Design review: a minibinder against Tautonia cytochrome c
===

The target is cytochrome c from Tautonia.

Target sequence: MTAPRSRRPGPGLRWLALLVAGSALAISPAGRPASGGPQDPDSPQDPRTALMRQKLDHAQRILGGLTEGRFGPISRSARALEEISREAARHNLPTADYRRFSDEFRRLTASLAKHADAEDLDAATLAYVQLTINCVDCHKYVRIQTLPAGPPQ

Starting binder sequence: NPFDGLTPEERQERIDDLEWLIRSHSEKIAAGKELRRKTSSRFLKRFFTRFVAAYKELRQKWQDELALVKA

Predicted structure:
């Protein structure tokens, strides 16, 4: 059994490698029990966690649609993501960087829905890549700004 | 013009946001061009060509909006 080291991203691909690491951290901060105190990712008192889970669910549905060539699910989930982002903006902290990442997010979800309606799989895939980069960039910003668990976009 | 109802402060805030977004996408465009230049793979050269084009299109939409805000 060989070691899994066939992937060698070049030094100039570090932001793609950060996408993988950032995505894992953005999905669940409760992957391990906290050693210092109770953190319950299923707490009903944390509506920001619920919005983040909804975003992840739709992002996964879009990936499924891209791999299956099913444009209806892509379009519906992209539109749902845009609406979730508008709802989250009405309740979020008003930082300039969060606003800017959210503006880009909504533009990308609108573009993704439009490409899916046009049945353009290649353009939809590229918009999904751009959307993923936006999500990772926002979560990197949140971690640098010392906020606990990234707020929803 | 969808921006005619903004206060001077709201207008400047939108200008600042759009300029930030344009700069952010320009950085991704430059990174994509550099990655395209460095790879010997025909597949990756084609991928980064399309990657760059996608960010140029998105950047153009922000630039179009910036022109309207400043009009």
């Amino acid at each position: 059994m060989t070691a899994p080291r066939s992937r060698r991203p070049g030094p100039g691909l570090r932001w793609l490698a950060l996408l993988v690491a950032g995505s894992a951290l953005a999905i669940s901060p409760a992957g391990r029990p906290a050693s210092g105190g109770p953190q319950d990712p299923d707490s009903p008192q944390d509506p920001r966690t619920a919005l983040m889970r909804q975003k992840l669910d739709h992002a996964q549905r879009i990936l499924g649609g891209l791999t299956e060539g099913r444009f209806g699910p892509i379009s519906r989930s992209a539109r749902a993501l845009e609406e979730i982002s508008r709802e989250a903006a009405r309740h979020n902290l008003p930082t300039a960087d969060y606003r800017r990442f959210s503006d880009e997010f909504r533009r990308l979800t609108a573009s993704l829905a439009k490409h899916a309606d046009a049945e353009d799989l290649d353009a939809a895939t590229l918009a999904y890549v751009q959307l993923t980069i936006n999500c990772v960039d926002c979560h990197k910003y949140v971690r640098i700004q010392t906020l606990p668990a990234g707020p929803p976009q | 013009n969808p921006f005619d109802g903004l206060t001077p402060e709201e207008r400047q805030e939108r200008i600042d946001d759009l300029e930030w977004l344009i700069r952010s996408h320009s950085e991704k465009i430059a990174a994509g061009k550099e990655l395209r230049r460095k790879t010997s793979s025909r597949f990756l050269k084609r991928f980064f060509t399309r990657f760059v084009a996608a960010y140029k299109e998105l950047r153009q939409k922000w630039q179009d909006e910036l022109a309207l805000v400043k009009a």

All structures and changes in binding described here are computational predictions, and none has been checked by measurement.

## Step 1: K to N at position 28 and E to W at position 65

When you put K to N at position 28 and E to W at position 65 into the binder, predicted affinity falls sharply. In the starting design, K28 on the binder's first helix rests against target I133 and forms a salt bridge with target D137, while E65 on its second helix pairs with target R107.

The variant cannot be placed reliably on the target, so its contacts are unknown. Neither neutral replacement can form a salt bridge, which may explain the loss, but their effects cannot be separated. The starting design remains the baseline.

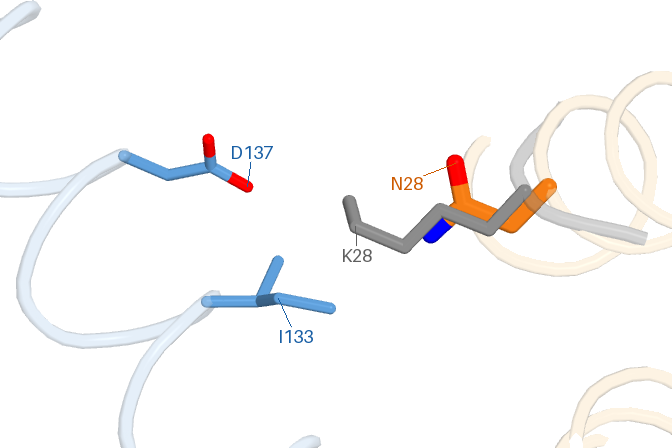
K to N at position 28 near target I133 and D137, with the variant overlaid on the earlier pose; the old side chain is gray, the new one orange and target residues blue. Here and below, any dashes link polar atoms that lie close in one sampled model; only those that persist from model to model count as bonds in the text.

## Step 2: W to Y at position 62

The variant with W to Y at position 62 underperforms the baseline in predicted binding by a wide margin. Binder W62, on the second helix, lies against target D103, E104 and R107. Tyrosine trades that packing for a hydrogen bond to R107.

The binder shifts, gaining some contacts through W20 and F47 but losing others, including the salt bridge from its R14 to target D103. The smaller ring probably cannot cover the surface that tryptophan does. W62 stays.

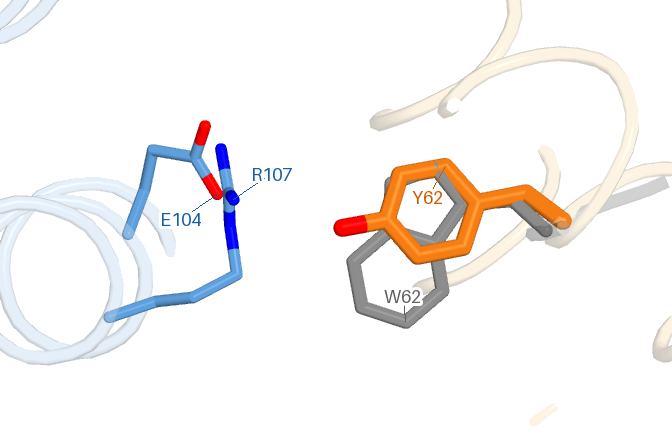
W to Y at position 62 with target E104 and R107, the old binder overlaid on the new pose.

## Step 3: S to R at position 24

S to R at position 24 strengthens predicted binding. Serine at this first-helix position makes no lasting contact with the target. Arginine reaches target F101, E104 and D137, packing against them and forming salt bridges with the acids.

A long, positive side chain appears to suit this acidic patch, enough to outweigh the loss of packing between binder K28 and target I133. The R24 variant becomes the baseline.

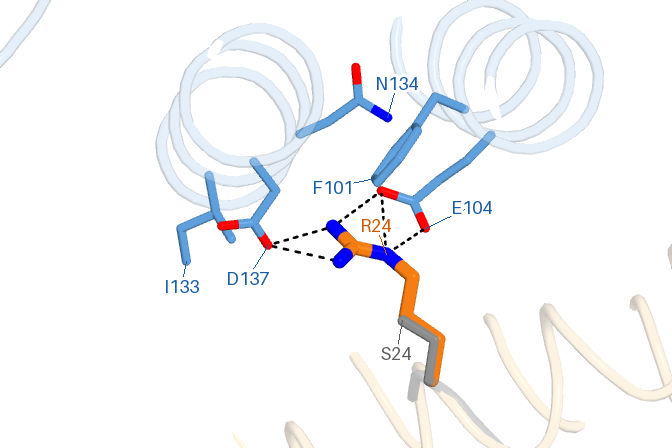
S to R at position 24 with target F101, E104, I133, N134 and D137.

## Step 4: W to Y at position 62, with R24 present

In silico, W to Y at position 62 leaves affinity far below the new baseline. Tyrosine still sits against target R107 but gives up D103 and E104. Binder R14 again loses its salt bridge to target D103, and binder R24 loses its hold on target E104.

A new hydrogen bond from binder W20 to target D97 does not compensate. The same result in both backgrounds suggests that tryptophan also helps seat the first helix. The baseline keeps W62.

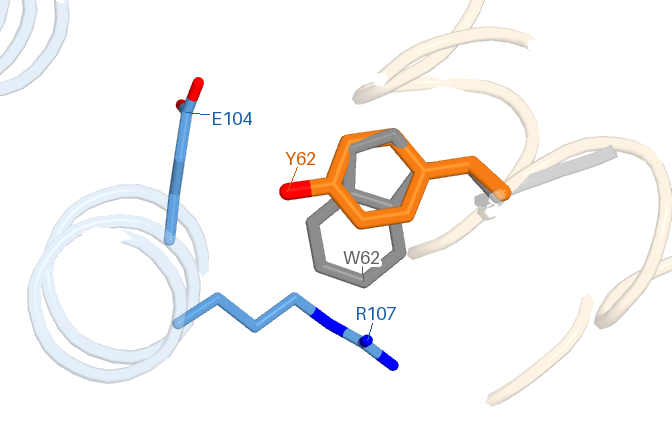
W to Y at position 62 beside target E104 and R107, with the old binder superimposed on the new pose.

## Step 5: K to I at position 28 and R to M at position 50

Our model suggests that K to I at position 28 with R to M at position 50 severely hinders recognition of the target. In the baseline, binder K28 pairs with target D137, and R50 on the binder's second helix lies against target D122 and L126.

Both substitutions remove a positive charge near a target acid, and no dependable bound structure emerges. Loss of K28 is shared with step 1, making it a suspect, although neither step isolates it. Neither substitution is kept.

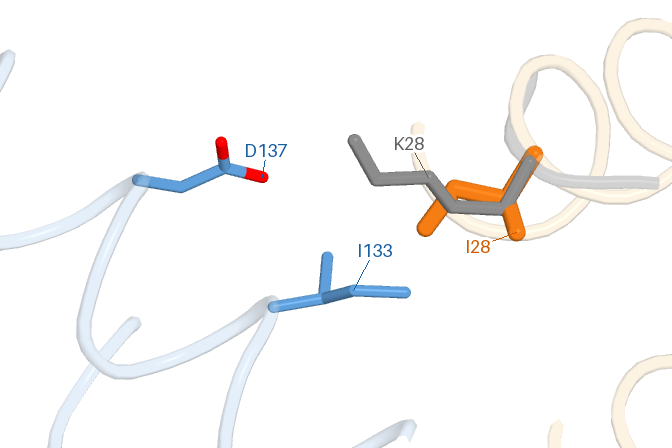
K to I at position 28 near target I133 and D137, with the variant overlaid on the earlier pose.

## Step 6: R to N at position 24 and W to Y at position 62

When you put R to N at position 24 and W to Y at position 62 into the binder, predicted affinity falls. The short, neutral asparagine only grazes target F101 and loses the salt bridges to target E104 and D137. Tyrosine hardly reaches target R107.

The binder moves, with its F47 and F51 gaining contacts while its E13, R14 and D17 lose some. Both substitutions plausibly contribute, since each withdraws a large side chain from around target E104. The baseline stands.

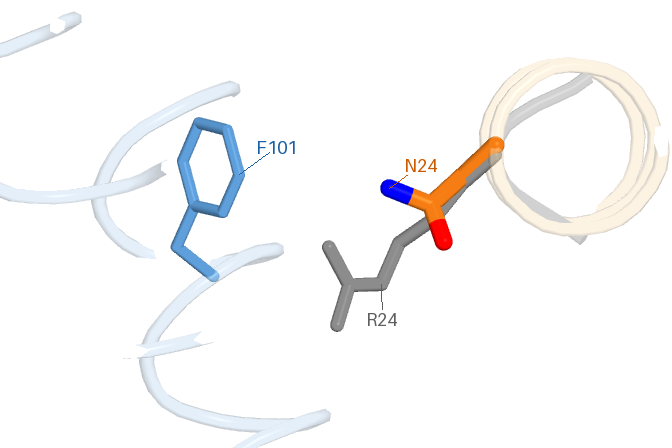
R to N at position 24 with target F101, the old binder overlaid on the new pose.

## Step 7: E to Q at position 13

The variant with E to Q at position 13 roughly parallels the baseline in predicted binding. Binder E13, on the first helix, packs against target R99 and forms a salt bridge with it. Glutamine keeps the packing without the charge.

That salt bridge therefore seems dispensable, perhaps because binder D17 also pairs with target R99. The baseline retains E13.

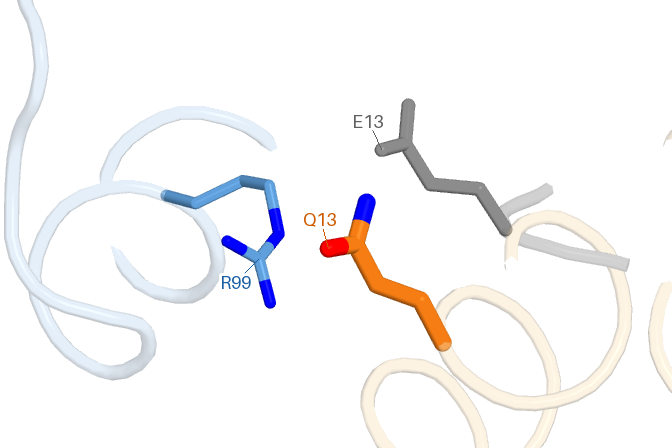
E to Q at position 13 with target R99.

## Step 8: D to A at position 17

D to A at position 17 greatly weakens predicted binding. Binder D17, on the first helix, forms salt bridges with target R99 and R100. Alanine still touches R100 but pairs with neither arginine, and binder E13 stops packing against target R99.

The substitution also removes a negative charge close to target D103, but any relief is apparently small beside the lost attraction. As a single substitution, this is direct support for keeping D17, which stays.

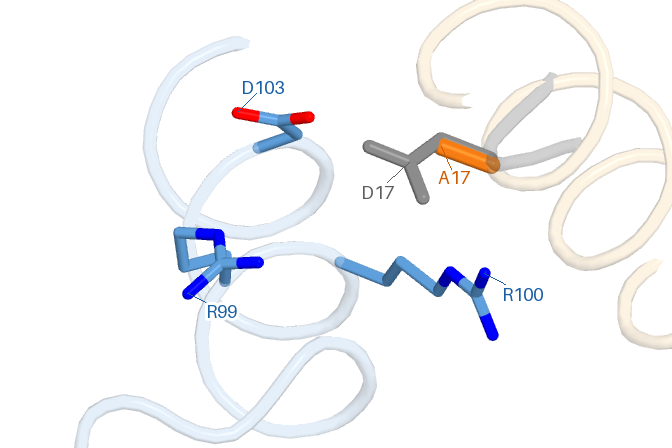
D to A at position 17 with target R99, R100 and D103.

## Step 9: L to M at position 21 and A to Q at position 54

In silico, the variant with L to M at position 21 and A to Q at position 54 declines in affinity relative to the baseline. Both original residues only brush the target. Methionine, on the first helix, now packs against target R100, D103 and E104. Glutamine, on the second, contacts target A123 and L126 and hydrogen-bonds to the A123 backbone.

Binder L58 loses its contact with target L108, but with so much gained, the contacts do not clearly explain the decline. Both substitutions are dropped.

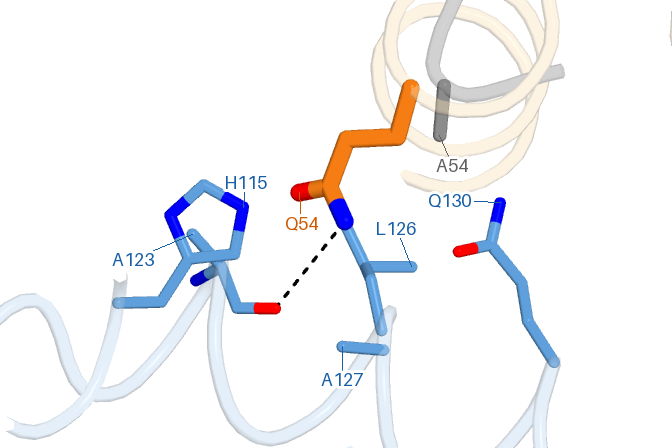
A to Q at position 54 with target H115, A123, L126, A127 and Q130.

## Step 10: E to K at position 13 and D to K at position 16

Our model suggests that E to K at position 13 with D to K at position 16 hinders recognition of the target. Binder K13 still lies against target R99, but now brings a like charge to it. Binder position 16 skims target R100 before and after.

Since a neutral residue at position 13 is tolerated in step 7, repulsion from the target's arginines is a likelier cause than the missing salt bridge. Either lysine could contribute, and neither is carried forward.

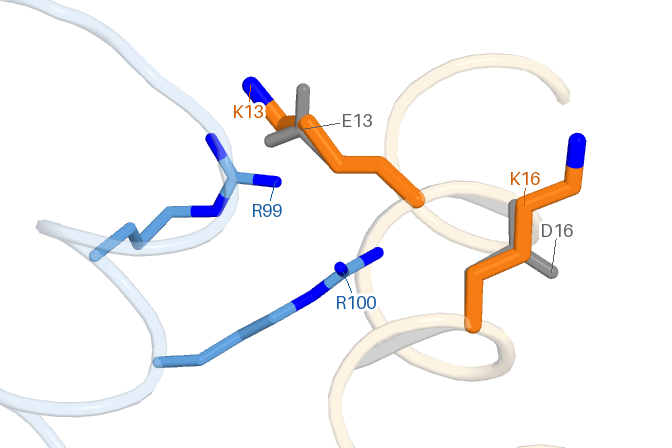
E to K at position 13 and D to K at position 16 with target R99 and R100.

## Step 11: H to N at position 25 and K to E at position 61

When you put H to N at position 25 and K to E at position 61 into the binder, predicted affinity rises. On the first helix, asparagine replaces histidine's packing against target E104 with a hydrogen bond. On the second, glutamate removes a positive charge near target K114 and forms a salt bridge with target R107.

Binder K28 also regains target I133, and binder L58 meets target E104. Better polar and charge matching probably accounts for the gain, though neither substitution can be credited alone. Both join R24 in the new baseline.

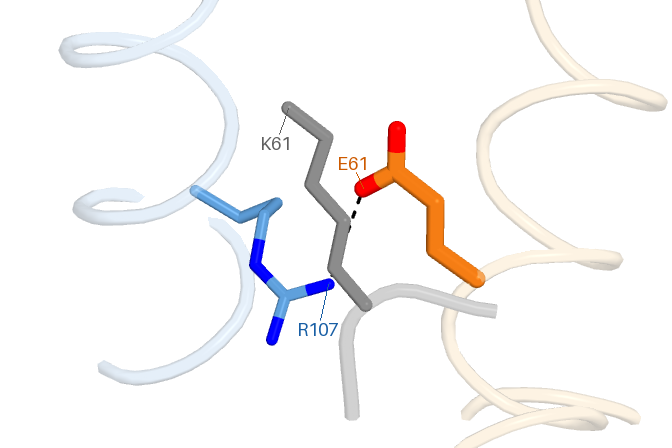
K to E at position 61 with target R107.

## Step 12: K to S at position 38

The variant with K to S at position 38 about matches the baseline in predicted binding. This position lies at the end of the binder's first helix, where neither side chain makes a persistent target contact, which likely explains the indifference. The baseline keeps K38.

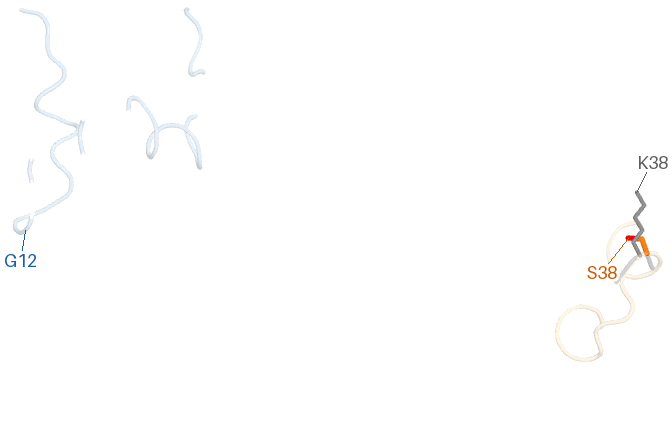
K to S at position 38 with target G12.

## Step 13: T to D at position 39 and Y to F at position 55

T to D at position 39 with Y to F at position 55 weakens predicted binding. Position 39, in the binder's loop, has no stable target contact in either form. On the second helix, binder Y55 rests against target Q130. Phenylalanine keeps that contact and adds target I133 as the pose shifts.

These contacts do not explain the loss, which could stem from the missing hydroxyl or the new charge in the loop. The baseline is unchanged.

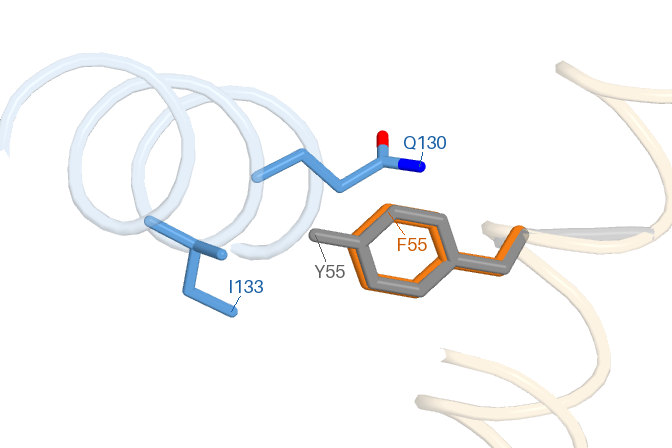
Y to F at position 55 with target Q130 and I133, the old binder overlaid on the new pose.

## Step 14: E to D at position 61

In silico, the variant with E to D at position 61 has affinity on par with the baseline. The shorter acid still pairs with target R107, although binder K28 slips off target I133. Side-chain length seems to matter little here, and E61 stays.

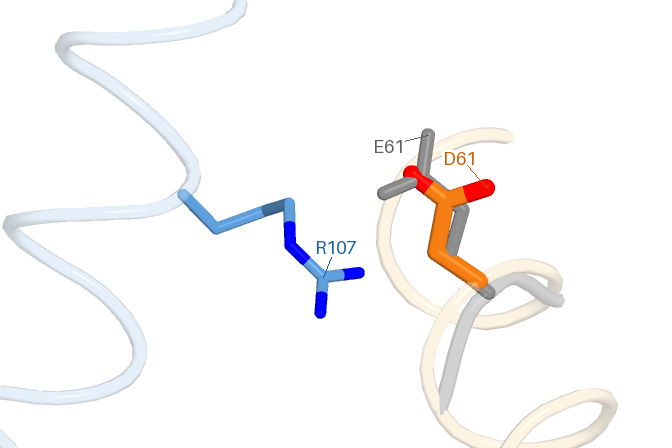
E to D at position 61 with target R107.

## Step 15: E to A at position 61

Our model suggests that E to A at position 61 has little effect on recognition of the target. Alanine loses the salt bridge and makes only glancing contact with target R107, while binder R14 no longer sits near that like charge.

An acid at position 61 thus appears unnecessary. The gain in step 11 may owe more to removing lysine, or to binder N25, than to the added salt bridge. The baseline retains E61.

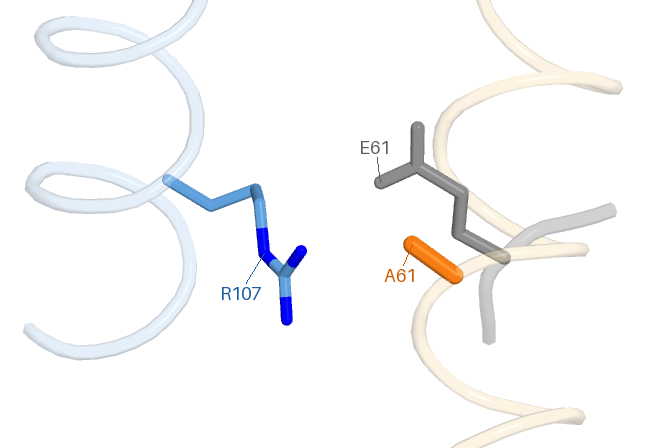
E to A at position 61 with target R107.

## Step 16: E to T at position 13

E to T at position 13 leaves predicted binding essentially unchanged. Threonine gives up the salt bridge and nearly all contact with target R99. This agrees with step 7 and suggests that even the packing here contributes little. The substitution is not adopted.

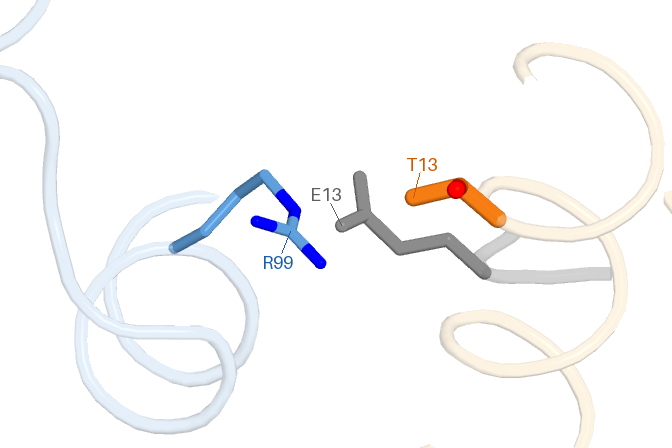
E to T at position 13 with target R99.

## What this target wants from a binder

The best design is the baseline from step 11, carrying S to R at position 24, H to N at position 25 and K to E at position 61. It is predicted to bind far better than the start, and its interface is modelled with confidence.

Final binder sequence: NPFDGLTPEERQERIDDLEWLIRRNSEKIAAGKELRRKTSSRFLKRFFTRFVAAYKELRQEWQDELALVKA

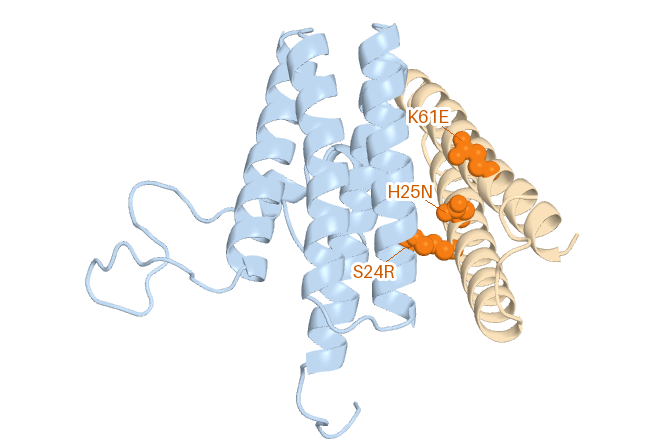
The whole final complex, with the target pale blue, the binder pale orange and side chains that differ from the start as orange spheres.

The predictions favor a binder that matches the alternating charges on the target's helices. The clearest support is for aspartate at position 17 facing target R99 and R100, arginine at position 24 reaching target F101, E104 and D137, and tryptophan at position 62 covering target D103, E104 and R107.

Paired substitutions give weaker support for a hydrogen-bonding asparagine at binder position 25 and lysine at 28, and for retaining binder R50, Y55 and E65. Binder W20, F51 and L58 supply hydrophobic packing in the model but are untested. Position 13 accepts glutamate, glutamine or threonine, position 61 either acid or alanine, and position 38 lysine or serine.

The predictions argue against tyrosine at 62, against removing the acid at 17 and, less certainly, against lysines facing the target's basic residues. They also give no reason to add contacts for their own sake: methionine at 21 and glutamine at 54 touch more of the target, yet together lower predicted affinity.